# Nanobody variants against a Pseudoalteromonas copper chaperone

A histidine in a short loop, flanked by β-strands, marks the modelled nanobody site on this copper chaperone from Pseudoalteromonas. All structures here are computed, and each statement about binding is a prediction drawn from a modelled interface, not a measurement.

Target sequence: MLRTTLGTLICAVSLLLSFYSAAHGELMVSEAKVRTFLPASESSVGYLTLMNHSDHDRVLKKVEVETLGRVEIHTHEHKNGMMQMRKLEELQVPAHQTLVFQPGGLHLMLFAPSQKLVAGEQLKMTLYFADGDRVFTQARIYNLLEQSQDNNSDEHQHHHH

Starting nanobody: EVQLVESGGGVVQPGGSLRLSCAASGFTFSKYPMYWYRQAAGIERELIASILASGSTAYVDSVKGRFTISRDNSENTMYLQMNSLRAEDTGLYYCAKVSYPDDRFYGGGPSVDYWGQGTLVTVSS

The two are predicted to dock like this:
């Protein structure tokens, strides 16, 4: 009688742990990057790609970046024929949706660096979801000159192989 | 040697359909997430669809509901079924393999390890 109850409990716990692991691994972040601050600028920008491979809608509540005092989620929207920036308090990530943060669209606004951001280095980025789940990634620090060089160099060499 | 070979591109009218294939070799295909990217002229490659080793999928908004990514692990092949094609879908379509199997987060996310040569899709009246 006692051994039967113990076996049932162990199976239930194993099933719950398996379910938790699968749900956690289905949110993926790629291409995370943050731009160095331009001289005299109080803000900078960041970008990422967020992939929800699960069958459940998710809600992104907050993004933190190591060494940055404040990070805000922003979008551009067309209103009355004009492109306007708007801060989002949360971001819906529908089931099986990929959201691409990019210039002219979704982006991170970055504020209050506690130290100089050095291009080529990485910062820990943490995404917090409404259900209490967290996703970690490394964001590459870049500047405008580095991005221009990478695009030109890589594309020309690729065509010759 | 890792190889990725895309096929199935062509010229279609708006509203038409195409099915792309990516034949993979030189790695354990069934253990890796696989990706479709596209590149329009003068624009950086953009991720459009992804499929995990488990078969779970995700899509960018511009293709969700029109494109379906799938895989056949017994044939080492990934597919992209493209329906309701639009002029803005014109471009080179690439399959991509990342450096690590399954759901890892490393320095800016999964790193593309190998690209295919691309297959051209033209949507024109």
């Amino acid at each position: 009688m006692l051994r039967t109850t113990l076996g049932t409990l162990i199976c239930a716990v194993s099933l719950l742990l398996s379910f938790y692991s699968a749900a956690h691994g289905e949110l993926m972040v790629s291409e995370a990057k943050v731009r160095t601050f331009l001289p005299a600028s109080e803000s900078s920008v960041g970008y990422l790609t967020l992939m929800n491979h699960s069958d459940h809608d998710r809600v992104l509540k907050k993004v933190e970046v190591e060494t940055l005092g404040r990070v805000e989620i922003h979008t551009h929207e067309h209103k009355n024929g004009m492109m306007q920036m708007r801060k989002l308090e949360e971001l819906q990530v529908p089931a099986h949706q990929t959201l691409v943060f990019q210039p002219g669209g979704l982006h991170l606004m970055l504020f209050a660096p506690s130290q100089k951001l050095v291009a080529g280095e990485q910062l820990k980025m943490t995404l917090y979801f409404a259900d209490g789940d967290r996703v970690f990634t490394q964001a590459r620090i870049y500047n405008l000159l580095e991005q221009s060089q990478d695009n030109n160099s890589d594309e020309h060499q690729h065509h010759h192989h | 040697e890792v190889q990725l070979v895309e096929s199935g591109g062509g010229v279609v009218q708006p509203g038409g359909s195409l099915r792309l294939s990516c034949a993979a070799s030189g790695f354990t295909f069934s253990k890796y997430p696989m990706y479709w990217y596209r590149q329009a002229a003068g624009i950086e490659r953009e991720l459009i669809a992804s499929i995990l080793a488990s078969g779970s999928t995700a899509y960018v908004d511009s293709v969700k509901g029109r494109f379906t990514i799938s895989r056949d692990n017994s044939e080492n092949t990934m597919y992209l079924q493209m329906n309701s094609l639009r002029a803005e879908d014109t471009g080179l379509y690439y399959c991509a393999k990342v450096s690590y199997p399954d759901d890892r987060f490393y320095g800016g996310g999964p790193s593309v390890d190998y690209w295919g040569q691309g297959t051209l899709v033209t949507v024109s009246s």

Numbering is sequential along each chain, with no antibody scheme applied. The histidine is target His53, which initially meets binder Ser50, Leu52, Ser56 and Ala58 in CDR2. All mutations are in the binder, and each design is compared with its parent, the best design up to that point.

Design 1. G107V replaces a CDR3 glycine that grazes target Gln138. Predicted binding is far weaker, and the model finds no reliable pose. The loop may need the flexibility or small size of glycine, both of which valine lacks.

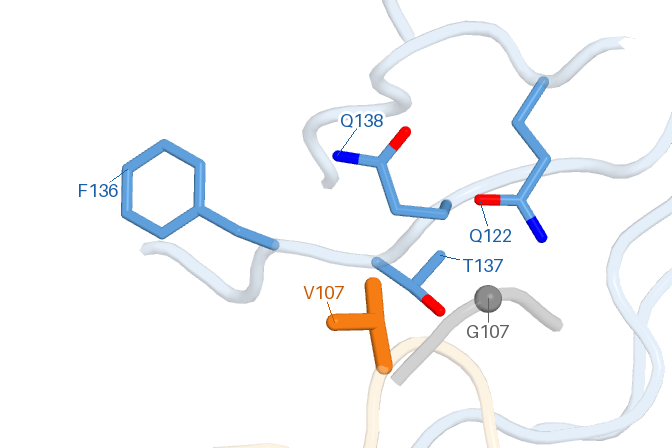
G107V on the parent's pose near target Phe136, Thr137 and Gln138, with the old side chain gray, the new one orange and target residues blue. Only one of the repeated predictions is pictured each time, with dashes for its possible hydrogen bonds; the description keeps to bonds found in a majority of the models.

Design 2. L52A shortens the CDR2 leucine that rests against target His53. The variant is a much poorer predicted binder and cannot be placed with confidence. A methyl group is probably too short to cover the histidine ring.

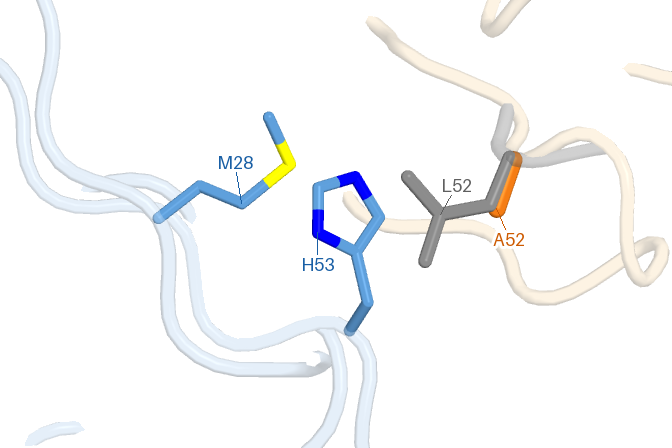
L52A on the parent's pose, with target Met28 and His53.

Design 3. Y59M changes a CDR2 tyrosine whose backbone hydrogen-bonds to the backbone of target His96 and Thr98. A large predicted loss follows, with no dependable pose. Methionine has the same backbone groups, so the contacts do not explain this, although the ring may help hold the binder strand in place.

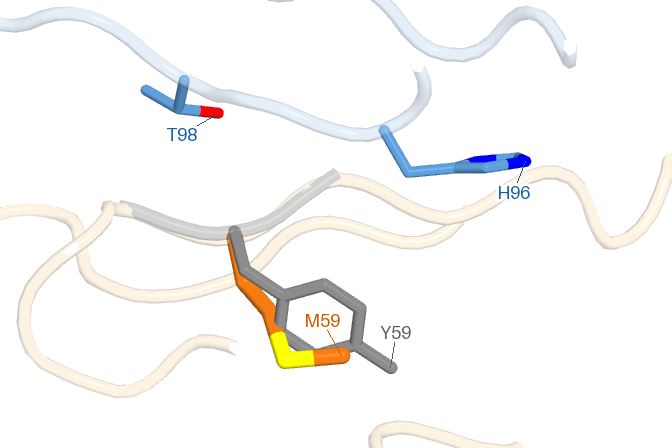
Y59M on the parent's pose, beside target His96 and Thr98.

Design 4. S50R substitutes arginine for the CDR2 serine that hydrogen-bonds to target His53. By the model, this variant is far less likely to bind. No clear complex emerges, plausibly because a long, charged side chain cannot fit where a small hydroxyl sits.

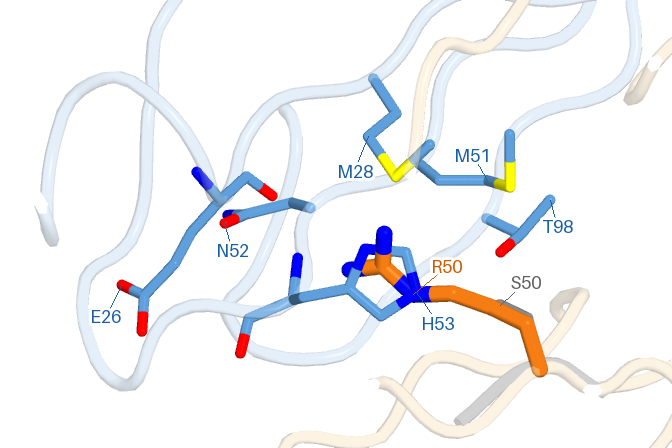
S50R on the parent's pose, among target Glu26, Met28, Met51 and His53.

Design 5. L52V puts a shorter, β-branched residue in place of the leucine lying against target His53. The mutation is expected to reduce affinity sharply, and the pose becomes uncertain. Together with L52A, this suggests that hydrophobicity is insufficient without leucine's reach and shape.

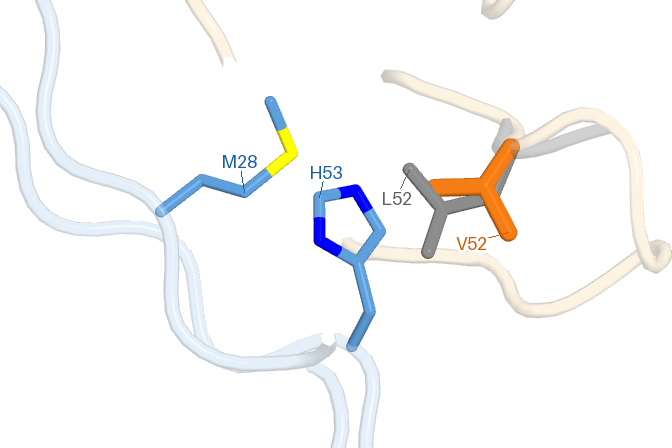
L52V on the parent's pose, near target Met28 and His53.

Design 6. P33L replaces a CDR1 proline that has no consistent target contact. The result is a large predicted gain, and this design becomes the parent. Leu33 lies against target Met28, so the likely benefit is added nonpolar contact, though removing proline may also relax the loop.

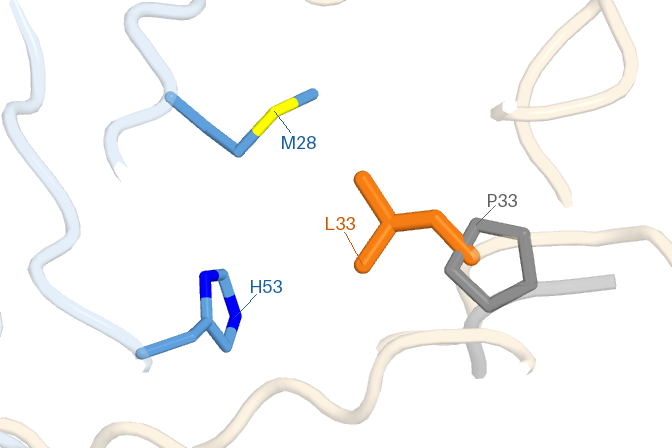
P33L with target Met28 and His53.

Design 7. L52Y and Y106F are made together. In the parent, Leu52 contacts target Glu26 and His53, while Tyr106 in CDR3 brushes target His24, Gly25, Arg134 and Phe136. Predicted binding is much weaker, and no trustworthy pose remains. A tyrosine at binder position 52 may crowd the histidine, but its effect cannot be separated from the loss of the Tyr106 hydroxyl.

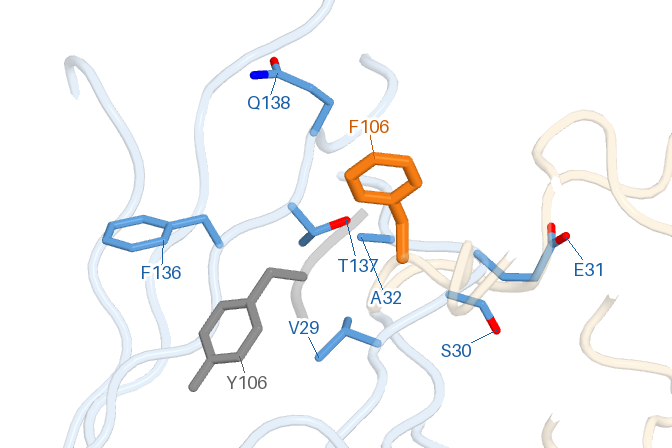
Y106F on the parent's pose, near target Val29 to Ala32 and Phe136 to Gln138.

Design 8. V98A trims a valine at the base of CDR3 that makes no lasting contact with the target. This is a better predicted binder, and the mutation is carried forward with P33L. Ala98 also stays off the target, but binder Leu52 gains contact with target Met28. The effect therefore seems indirect, perhaps arising from how the loops settle.

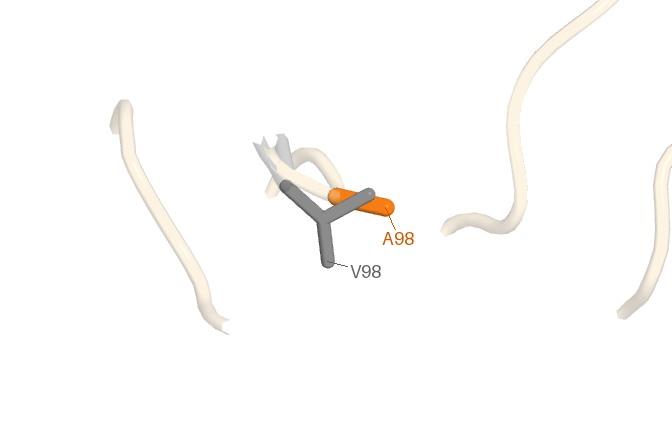
V98A, with no target residue close enough to draw.

Design 9. R104A removes a charged CDR3 side chain with no steady partner on the target. Predicted binding is essentially unchanged, and the parent is retained. Alanine finds no partner either, suggesting that this side chain contributes little in this pose.

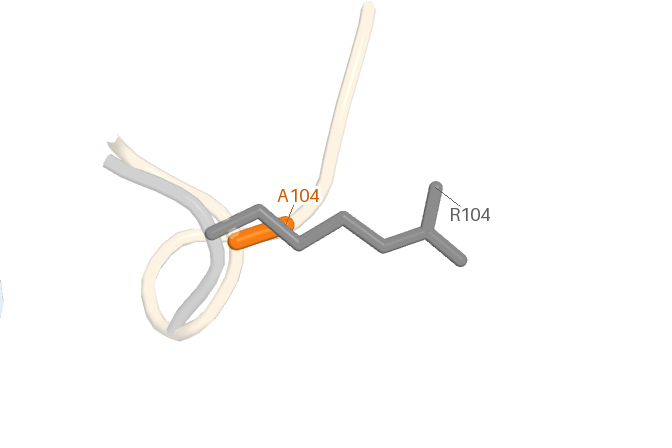
R104A, with the parent laid onto the new pose and no target residue within drawing range.

Design 10. S50K and T57Y alter two CDR2 residues: Ser50 hydrogen-bonds to target His53, and Thr57 makes a backbone hydrogen bond to target His96. The pair brings a large predicted loss, and the model cannot settle on a complex. Lysine may fit as poorly as arginine appears to at position 50, although the added tyrosine could also be responsible.

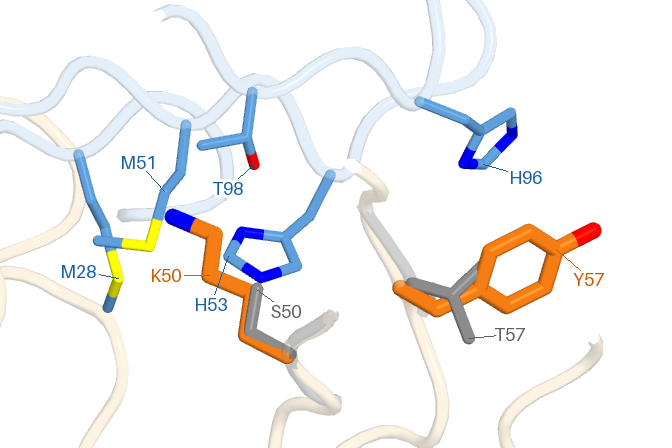
S50K and T57Y on the parent's pose, with target Met51, His53, His96 and Thr98.

Design 11. S56D and Y59F also lie in CDR2. The parent's Ser56 hydrogen-bonds to target Glu26 and touches His53, while its Tyr59 pairs with the target backbone at His96 and Thr98. The variant is a far poorer predicted binder. Phe59 keeps the backbone bonds and binder Tyr35 gains contact with target Met51, but Asp56, still against the histidine, puts a negative charge beside Glu26. Exchanging a hydrogen bond for repulsion is a likely cause, though the missing tyrosine hydroxyl may also matter.

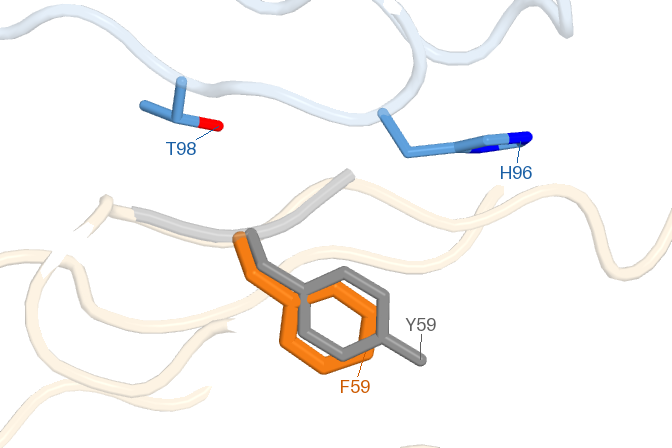
Y59F beside target His96 and Thr98.

Design 12. S99P and P110S add one proline to CDR3 and remove another. Ser99 has no stable target contact, and Pro110 only skims target Met28 and Ser30. Predicted binding is stronger, and both mutations join the parent. The pose shifts, with Pro99 still off the target and Ser110 just reaching target Glu31. Binder Ser111 gains backbone and side-chain hydrogen bonds to Glu31, and binder Tyr106 gains a backbone hydrogen bond to target Thr137. Meanwhile, binder Leu33 and Leu52 lose their packing against target Met28, and binder Gly108 loses its backbone bond with target Phe136. A reshaped CDR3 probably accounts for the gain, which cannot be assigned to either mutation alone.

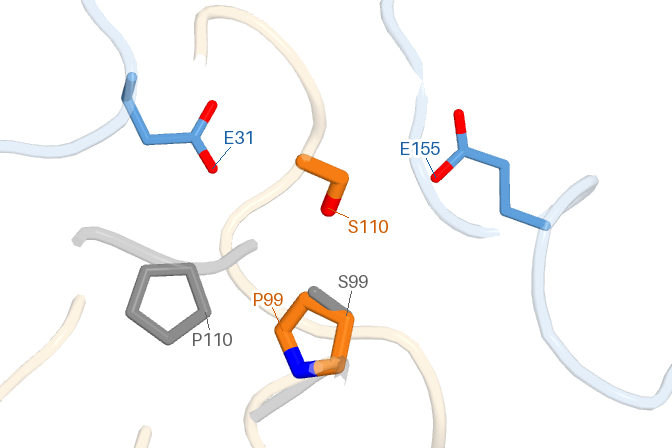
S99P and P110S, with the parent laid onto the new pose and target Glu31 and Glu155 drawn.

Design 13. A58Y enlarges the CDR2 alanine tucked against target His53 and His96. The model rates the variant far less likely to bind and gives it no convincing placement. The space beside the two histidines probably admits a methyl group but not an aromatic ring.

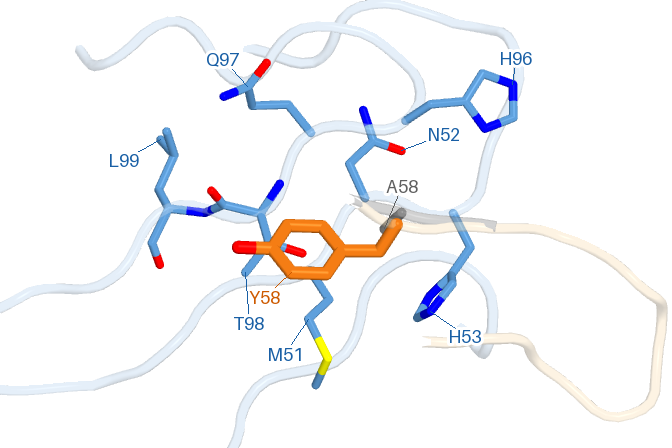
A58Y on the parent's pose, with target Met51 to His53 and His96 to Leu99.

Design 14. D103K reverses the charge of a CDR3 aspartate in slight contact with target Gly25 and Met28. Expected affinity stays about level, so the mutation is not kept. Lys103 grazes Met28, binder Arg104 and Tyr106 gain backbone bonds with target Val29, and Arg104 forms a salt bridge with target Asp133. Why these added contacts bring no predicted gain is unclear.

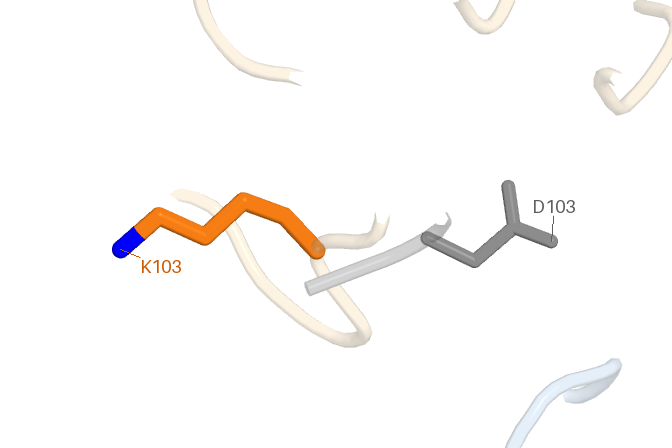
D103K, with no target residue near enough to show.

Design 15. Y106V replaces the CDR3 tyrosine that leans on target Met28 and makes a backbone hydrogen bond to Thr137. The variant is a comparable predicted binder, and the parent stands. Val106 has no regular target contact, but binder Leu52 regains Met28, which may offset the loss of the ring.

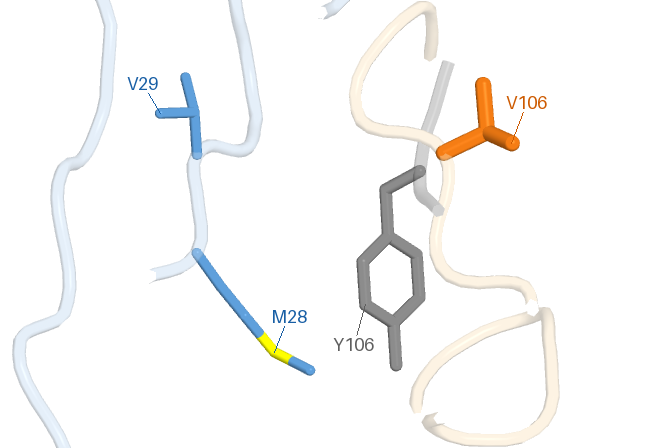
Y106V near target Met28 and Val29.

Design 16. S111V changes the CDR3 serine that sits against target Glu31 and hydrogen-bonds to it through both backbone and side chain. The mutation is expected to reduce affinity greatly. Val111 rests on target Ser30 instead, and the bond from binder Tyr106 to target Thr137 disappears. Valine offers the carboxylate no hydroxyl, which probably deprives the loop of an anchor.

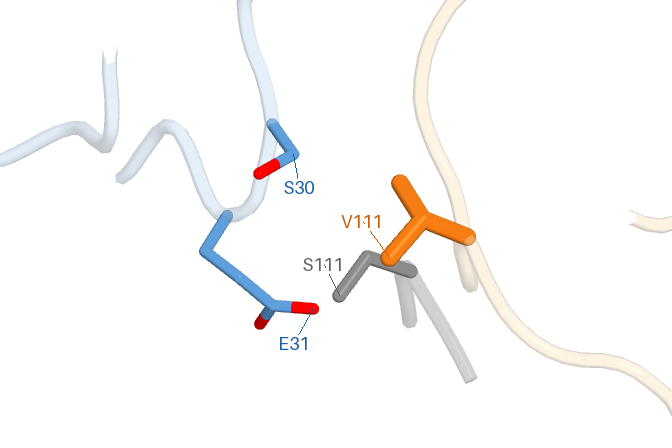
S111V with target Ser30 and Glu31.

The best design overall is design 12, which carries P33L, V98A, S99P and P110S. It is a far better predicted binder than the starting nanobody, and its interface is modelled with confidence.

Final nanobody: EVQLVESGGGVVQPGGSLRLSCAASGFTFSKYLMYWYRQAAGIERELIASILASGSTAYVDSVKGRFTISRDNSENTMYLQMNSLRAEDTGLYYCAKAPYPDDRFYGGGSSVDYWGQGTLVTVSS

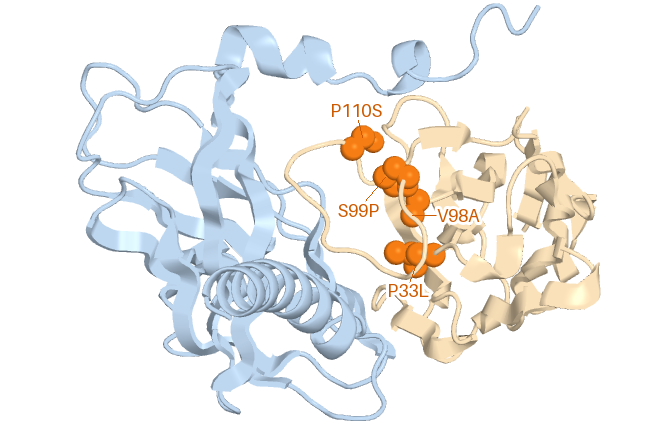
The final complex, with the target pale blue, the binder pale orange and the side chains that differ from the start as orange spheres.

The predictions favor a closely fitted CDR2 around target His53 and His96: a small hydroxyl at binder position 50, leucine at 52 and alanine at 58. Binder Thr57 and Tyr59 supply backbone bonds along the target strand bearing His96 and Thr98, supported by framework Val60 and Lys64, and tyrosine is preferred to methionine at 59. In CDR3, the model favors serine at 111 to bond with target Glu31. Binder Phe105 covers target Phe136 and Thr137, while binder positions 103, 104 and 106 each tolerate the single mutation tried. Leucine at 33, alanine at 98 and the Pro99–Ser110 pair are also favored, perhaps partly through loop shape.

The predictions argue against bulk at binder positions 50 and 58, shorter side chains at 52, and valine at 107 or 111. Less certainly, because the evidence comes from paired mutations, they also disfavor an aromatic ring at binder position 52 and a negative charge beside target Glu26.